# A nanobody against an HMA domain, side chain by side chain

The target, an HMA domain-containing protein from a Sphingobacteriales bacterium: MLEIFKTDVTNKEQASSIICLLNQHIPHCKVNFDLHDCDKILRVTGDSIPVNTIIKLISANGITCIQLN

The starting nanobody: EVQLQASGGGLVQPGGSLRLSCAASGITSKILFTSWYRQAPGKQREVVATIFVNGGTFYQDSVEGRFTISRDMAKNTVYLQMNSLKPEDTAVYFCNAVVFGPPLKPYWGQGTQVTVSS

Here is the predicted structure of the unmutated complex.
Amino acid sequence: MLEIFKTDVTNKEQASSIICLLNQHIPHCKVNFDLHDCDKILRVTGDSIPVNTIIKLISANGITCIQLN
Amino acid sequence: EVQLQASGGGLVQPGGSLRLSCAASGITSKILFTSWYRQAPGKQREVVATIFVNGGTFYQDSVEGRFTISRDMAKNTVYLQMNSLKPEDTAVYFCNAVVFGPPLKPYWGQGTQVTVSS
């Protein structure tokens, strides 16, 4: 399964922080950032993707995170 | 080098309270977030709560409303206030801090035992 999120991440440091956070909190999923795109897309792959937990974690860290279809 | 000292564990009856402390020393860079983890016998380590540099918090569903993570910036200490404790909260509790830098570095404290038993 694949879930895609639009974020307002502005630099590599924020992206690295989110990757580290998600690797710790949802270690059963793989996470990637595409910083080349203007939407700063977060990609999450795995068998069971906890969409609400991801949004909660990233939003608690002060970063906008919107699930895309 | 950053060192984390966890303390405050103990034996309490169901419905009781404990406050865990995670004191950080040797800090030379910003702590991005601090988390409490727990590991029960025969179980995998799981995250319980996280506090971010901006003050935002995250809780595992099973502890939300009962546990409160907080910090004292002057003491470089993160707390976990655990209320309405249940036998299923019995575990070794660990703190973890992720420190900014190239690269980002996680640091772990030693565990403190929490036992909830009648």

The site spanned two helical stretches of the target. One presented Glu13, Ser16, Ser17, Cys20, Leu21, Gln24 and His25, and the other Thr53, Lys56, Leu57, Ala60 and Asn61. The nanobody met them with its three CDR loops and part of its framework. Numbering here is sequential along each chain and follows no antibody scheme.

All structures and binding effects were computed, and none was measured. Each candidate was made from the best sequence so far, the working design, and compared with it.

## CDR2 and the Leu21 patch

The first candidate combined Phe52His, Asn96Asp and Phe100Tyr. Phe52 had rested against target Leu21, Ala60 and Asn61, Asn96 had hydrogen-bonded to target Gln24, and Phe100 had leaned on target Glu13. Of the two sequences, the starting one was by far the better predicted binder. The candidate could not be placed reliably on the target. A polar ring on a largely nonpolar patch may have hurt, though so might the new charge beside Gln24.

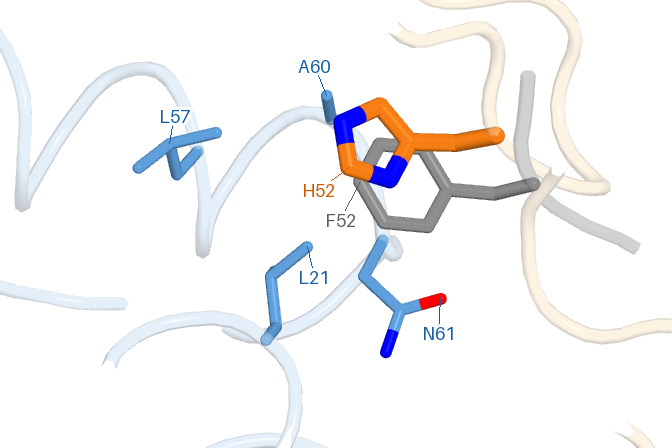
Phe52His near target Leu21, Leu57, Ala60 and Asn61, with the old side chain gray, the new one orange and target residues blue. Throughout, dashed lines are the polar contacts of just the one model drawn; only those that persist from model to model count as bonds in the text.

Phe52Gln altered the same contact, alongside Gly56Leu at a binder glycine that had grazed target Ala60. The pair was expected to weaken the complex greatly. No dependable binding geometry emerged, perhaps because glutamine lacked the ring's broad nonpolar face or because leucine crowded the loop.

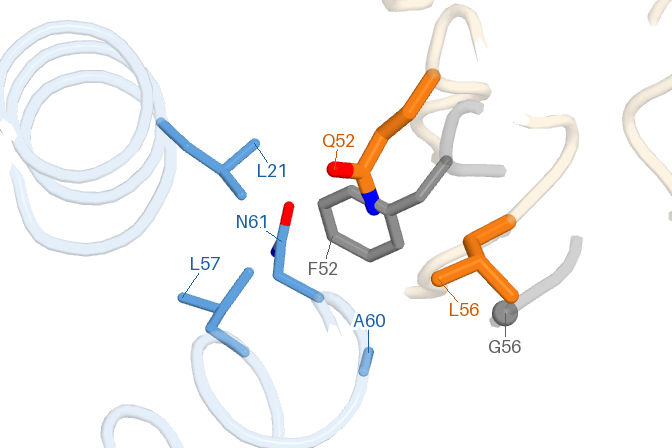
Phe52Gln and Gly56Leu near target Leu21, Leu57, Ala60 and Asn61.

## CDR3 and the Glu13 to Gln24 helix

Phe100His and Leu104Val changed the ring beside target Glu13 and the leucine lying against target Ser16 and Ser17. With both in the sequence, predicted affinity was higher, and this became the working design. Both new residues kept the same partners. Elsewhere, binder Tyr37 settled against target Gln24, while binder Thr50 lost its packing with target His25. Smaller, less greasy side chains may have suited this polar end of the helix.

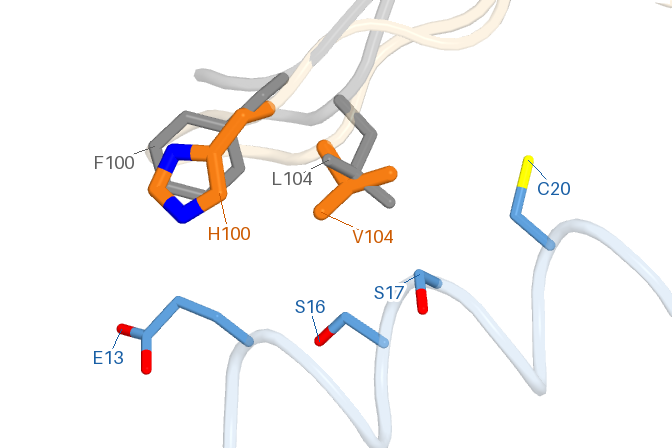
Leu104Val and Phe100His with target Glu13, Ser16, Ser17 and Cys20.

Next came Lys30Arg, Pro102Gly and Pro106Gln. Lys30 and Pro102 had made no lasting contact, and Pro106 had only brushed target Gln24. Between this candidate and the working design, the prediction favored the candidate, so all three were carried forward. Gln106 lay against target Cys20 and hydrogen-bonded to Gln24, and binder Val104 also reached Cys20. Positions 30 and 102 still had no steady partner. The new amide was the most visible explanation, although removing prolines could also have let the loop settle differently.

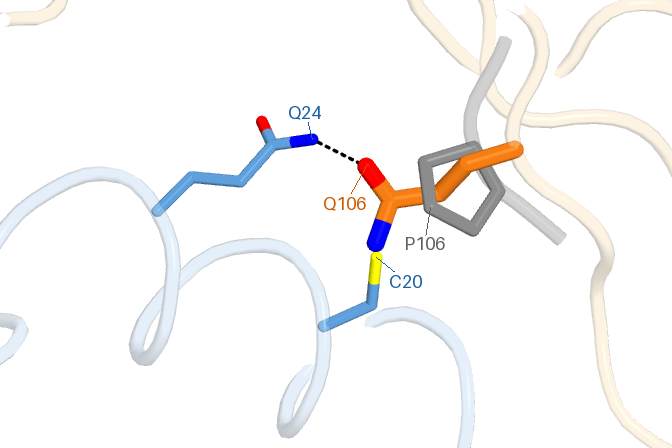
Pro106Gln with target Cys20 and Gln24.

Ser35Tyr, Asn54Leu and Val104Ala followed. Ser35 had skimmed target Gln24 and His25, Asn54 had hydrogen-bonded to the backbone of target Ala60, and Val104 had covered target Ser16, Ser17 and Cys20. The set was expected to leave the complex much weaker, and it gave no trustworthy structure. Leucine could not make asparagine's side-chain bond, alanine offered less surface, and tyrosine may not have fitted.

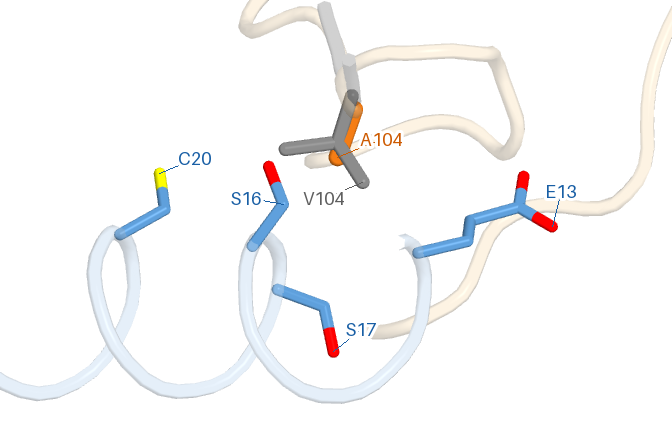
Val104Ala with target Glu13, Ser16, Ser17 and Cys20.

Another candidate carried Thr50Gln, Gly101Glu and Val104Ile. Thr50 had hydrogen-bonded to target His25, Gly101's backbone to target Glu13, and Val104's backbone to target Ser16. With these in place, computed affinity was about the same, and the working design stayed. Gln50 bonded to both target Gln24 and His25, and binder Arg30 and Leu32 engaged Glu13. However, positions 100 and 101 lost their bonds to Glu13, and Ile104 lost the Ser16 bond and its contact with target Ser17. Gains and losses plausibly cancelled.

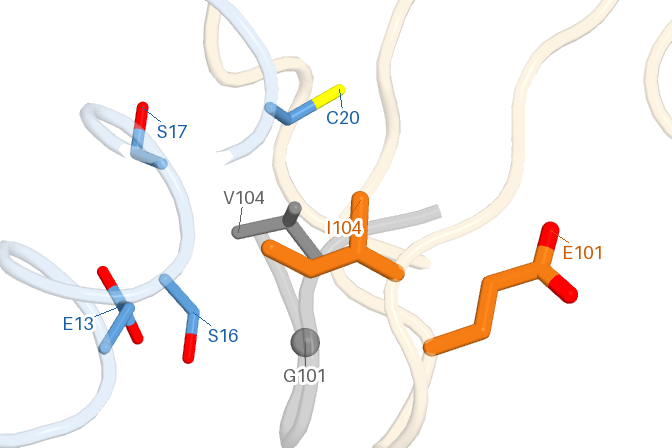
Val104Ile and Gly101Glu with target Glu13, Ser16, Ser17 and Cys20.

## The aromatic side chains of CDR1 and CDR2

Phe52Gly, Phe58Leu and Val104Glu reached across the site. Phe58 had lain against target His25, Thr53, Lys56 and Leu57, Phe52 on the Leu21 patch, and Val104 over the target's serines and Cys20. Of the two designs, the working one was predicted to bind far better. The candidate found no convincing placement, possibly because it gave up two large packing surfaces while putting a charge near Cys20.

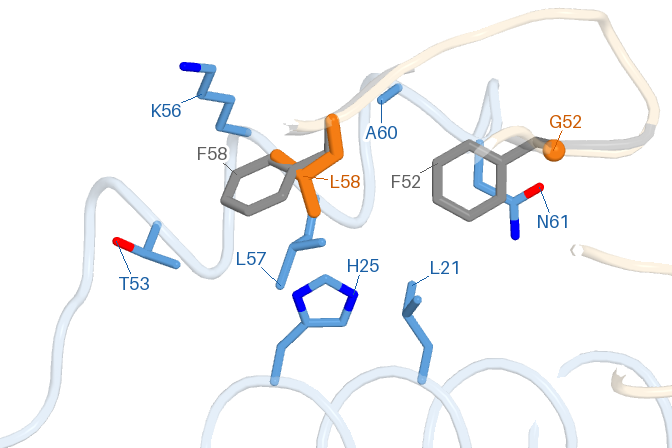
Phe58Leu and Phe52Gly, laid onto the earlier design's pose, with target Leu21, His25, Leu57 and their neighbors.

Phe52Glu and Gln106Arg put charges in place of the ring on target Leu21 and the amide bonded to target Gln24. They were expected to destabilize the complex severely, and its geometry was left uncertain. Burying a carboxylate against leucine and alanine is usually costly, although arginine's share could not be separated.

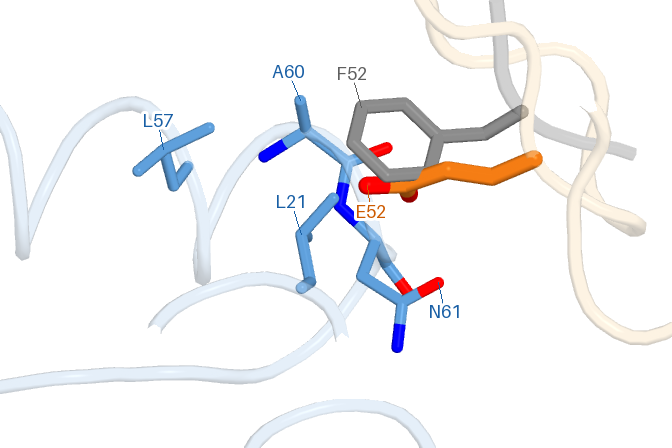
Phe52Glu near target Leu21, Leu57, Ala60 and Asn61.

Phe33Tyr was paired with Phe58Leu. Phe33 had covered target Ser17, Cys20 and Leu21, while Phe58 had bridged the two helices. Once both were substituted, modelled affinity was far lower, with no reliable arrangement to inspect. The added hydroxyl may have lacked a partner, or leucine may have been too small to span the helices.

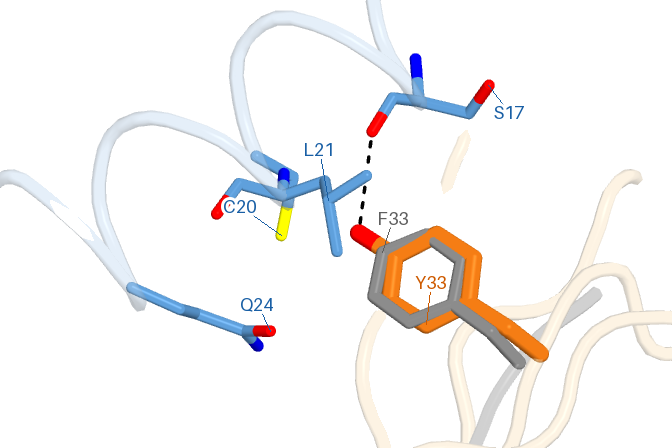
Phe33Tyr with target Ser17, Cys20, Leu21 and Gln24.

## Around Cys20, Gln24 and His25

Phe33Leu, Val98Tyr and His100Leu replaced two residues touching target Cys20 and the histidine bonded to target Glu13. The better predicted binder was the working design, by a wide margin. The candidate's contacts could not be assigned with confidence. Shrinking one neighbor of Cys20 while enlarging another may have spoiled the fit.

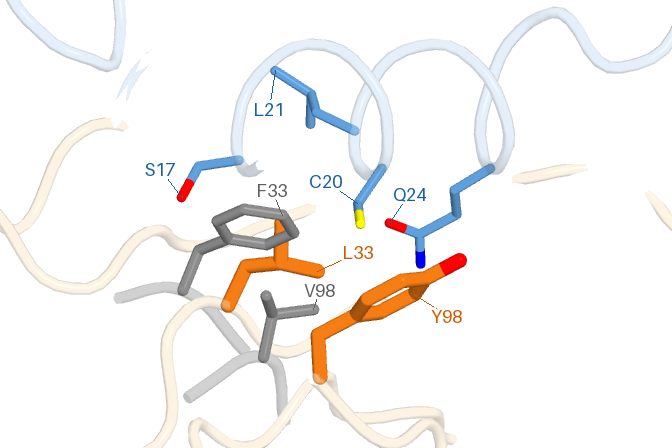
Phe33Leu and Val98Tyr with target Ser17, Cys20, Leu21 and Gln24.

Asn54His, Asn96Lys and Val98Pro changed the asparagines bonded to target Ala60 and Gln24, plus the valine against target Cys20. Together they were expected to weaken the complex sharply. His54 had no steady partner and Lys96 scarcely reached Gln24, though Pro98 still touched Cys20. CDR3 also lost its hydrogen bonds to target Glu13. New contacts from binder Arg30 and Leu32 apparently could not make up for the missing bonds.

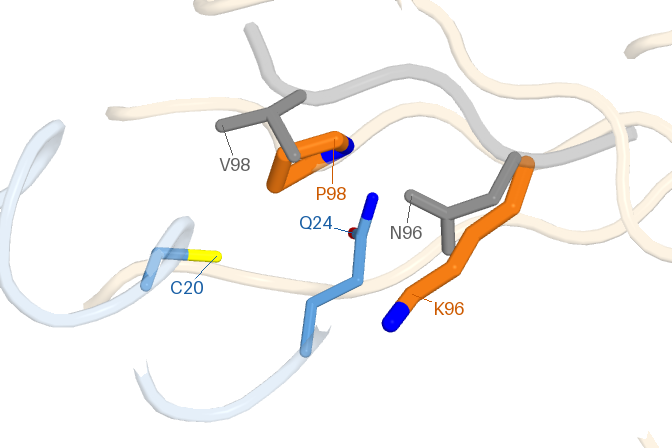
Val98Pro and Asn96Lys with target Cys20 and Gln24.

Thr50Trp, Gly56Met and Gln106Leu came next. Thr50 had bonded to target His25 and Gln106 to target Gln24, while Gly56 had sat at the edge of target Ala60. With all three present, predicted affinity fell steeply, and no credible complex was found. Tryptophan and methionine may have needed more room than was available, and leucine could not replace the amide's hydrogen bond.

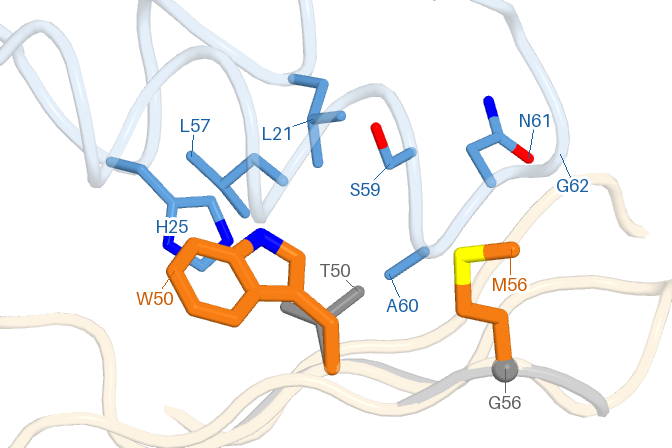
Thr50Trp and Gly56Met, laid onto the earlier design's pose, with target Leu21, His25, Leu57, Ala60 and their neighbors.

Phe33Trp, His100Leu and Lys105Arg altered the ring over target Ser17, Cys20 and Leu21, the histidine bonded to target Glu13, and a lysine without a steady partner. Of the two designs, the candidate was the better predicted binder, and it became the working design. Trp33 kept the old ring's contacts and added packing and a hydrogen bond with target Gln24. Leu100 still touched Glu13, although the hydrogen bonds from positions 100 and 101 disappeared. Binder Thr50 regained its packing with target His25, and binder Tyr37 lost its packing with Gln24. An indole offers both a broad face and an NH donor, a plausible match for this mixed surface, but Trp33 was never tested alone.

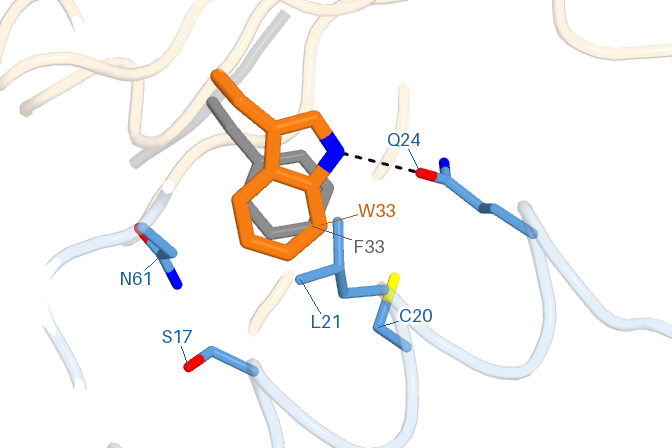
Phe33Trp with target Ser17, Cys20, Leu21, Gln24 and Asn61.

## The Glu13 edge

Val53Ala, Val99Ile and Gly102Arg involved two binder valines with no lasting target contact and a glycine just within reach of target Glu13. They were expected to leave the complex about as stable as before and were not kept. Arg102 formed a salt bridge with Glu13, but binder Leu100 lost its contact there. Binder Tyr37 also lost its bond to target Gln24, and binder Phe58 its contact with target Lys56. The new charge pair may only have offset those losses.

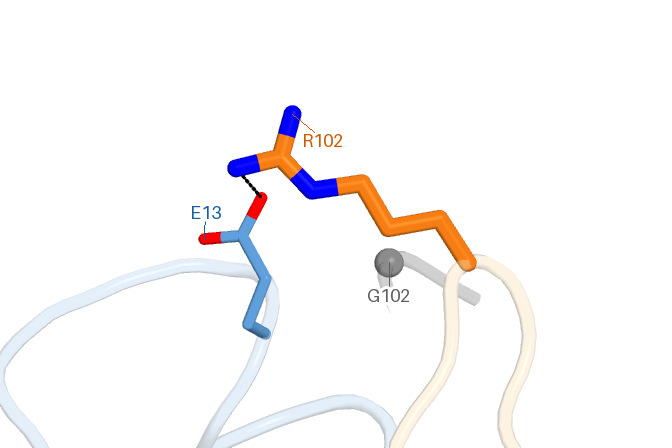
Gly102Arg with target Glu13.

## Across both helices

Trp33Thr, Phe52Gln and Val104Gln made polar residues of three side chains that together had covered target Cys20, Leu21 and their surroundings. Once they were in, computed affinity was much lower. The nanobody had no well-defined position, consistent with the loss of so much nonpolar surface.

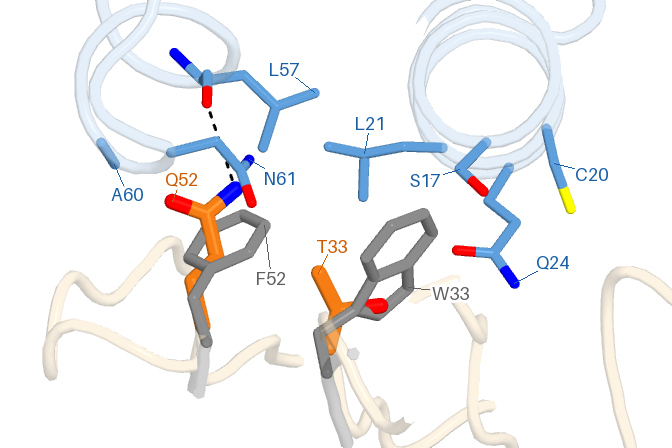
Phe52Gln and Trp33Thr with target Cys20, Leu21, Gln24, Ala60 and their neighbors.

Leu32Tyr and Ser35Trp enlarged residues that had lightly touched the target, the first at Ser17 and the second at Gln24 and His25, while Phe58Pro replaced the ring bridging the helices. The working design was far ahead of this candidate in predicted binding. No dependable structure resulted. Crowding at 35, the missing ring and backbone strain from proline were all possible causes.

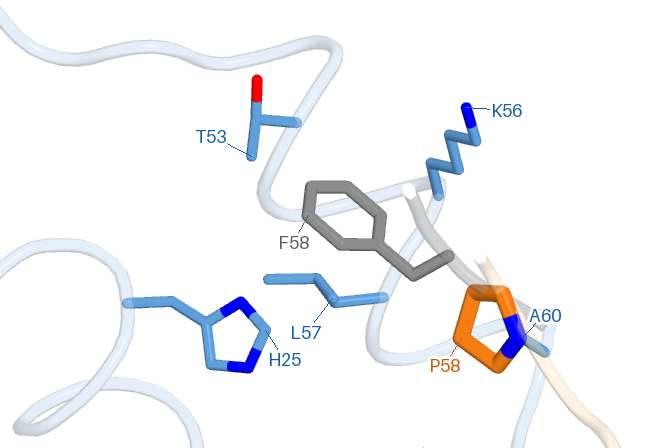
Phe58Pro with target His25, Thr53, Lys56, Leu57 and Ala60.

Phe52Leu and Phe58Thr exchanged the rings on target Leu21 and Leu57 for smaller branched side chains. The pair was expected to weaken the complex greatly, and the binding geometry was again unresolved. Leucine's nonpolar character may not have replaced the ring's shape, though threonine at 58 could have caused the loss by itself.

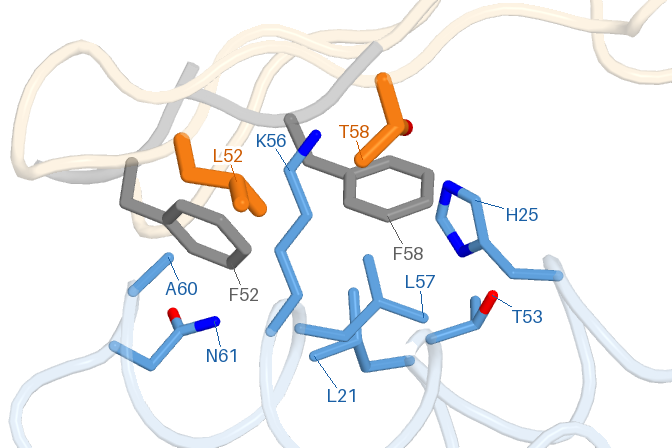
Phe52Leu and Phe58Thr with target Leu21, His25, Leu57, Ala60 and their neighbors.

## The interface as a whole

The best design carried Lys30Arg, Phe33Trp, Phe100Leu, Pro102Gly, Leu104Val, Lys105Arg and Pro106Gln. It was predicted to bind far better than the starting nanobody, with a confidently modelled interface.

Its sequence: EVQLQASGGGLVQPGGSLRLSCAASGITSRILWTSWYRQAPGKQREVVATIFVNGGTFYQDSVEGRFTISRDMAKNTVYLQMNSLKPEDTAVYFCNAVVLGGPVRQYWGQGTQVTVSS

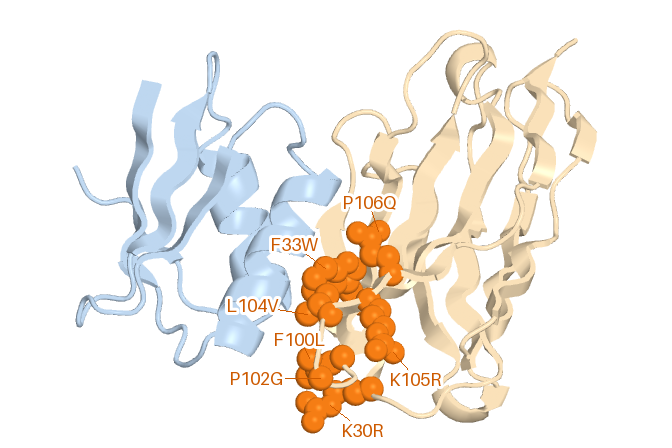
The final complex, with the target pale blue, the binder pale orange and side chains that differ from the start as orange spheres.

The predictions favored an aromatic core on the binder: Trp33 over target Cys20 and Leu21, Phe52 against target Leu21, Ala60 and Asn61, and Phe58 between target His25 and the second helix. Every candidate that replaced Phe52 or Phe58 fared far worse, although each carried more than one substitution.

Around that core, they favored neutral hydrogen-bonding groups. Binder Trp33, Tyr37, Asn96 and Gln106 surrounded target Gln24, while Thr50 met target His25 and Asn54 the backbone of target Ala60. Modest nonpolar side chains completed the fit, with Val98 and Val104 near target Cys20 and Leu100 beside target Glu13. Binder Glu64 paired with target Lys56 but was never varied.

The predictions argued against candidates with small or polar replacements for the core rings, bulky residues at binder positions 35, 56 or 98, tryptophan at 50, or substitutions at Asn54 and Asn96. They were more tolerant at binder positions 100 to 102, near Glu13, though candidates that added a salt bridge to that residue brought no net predicted gain.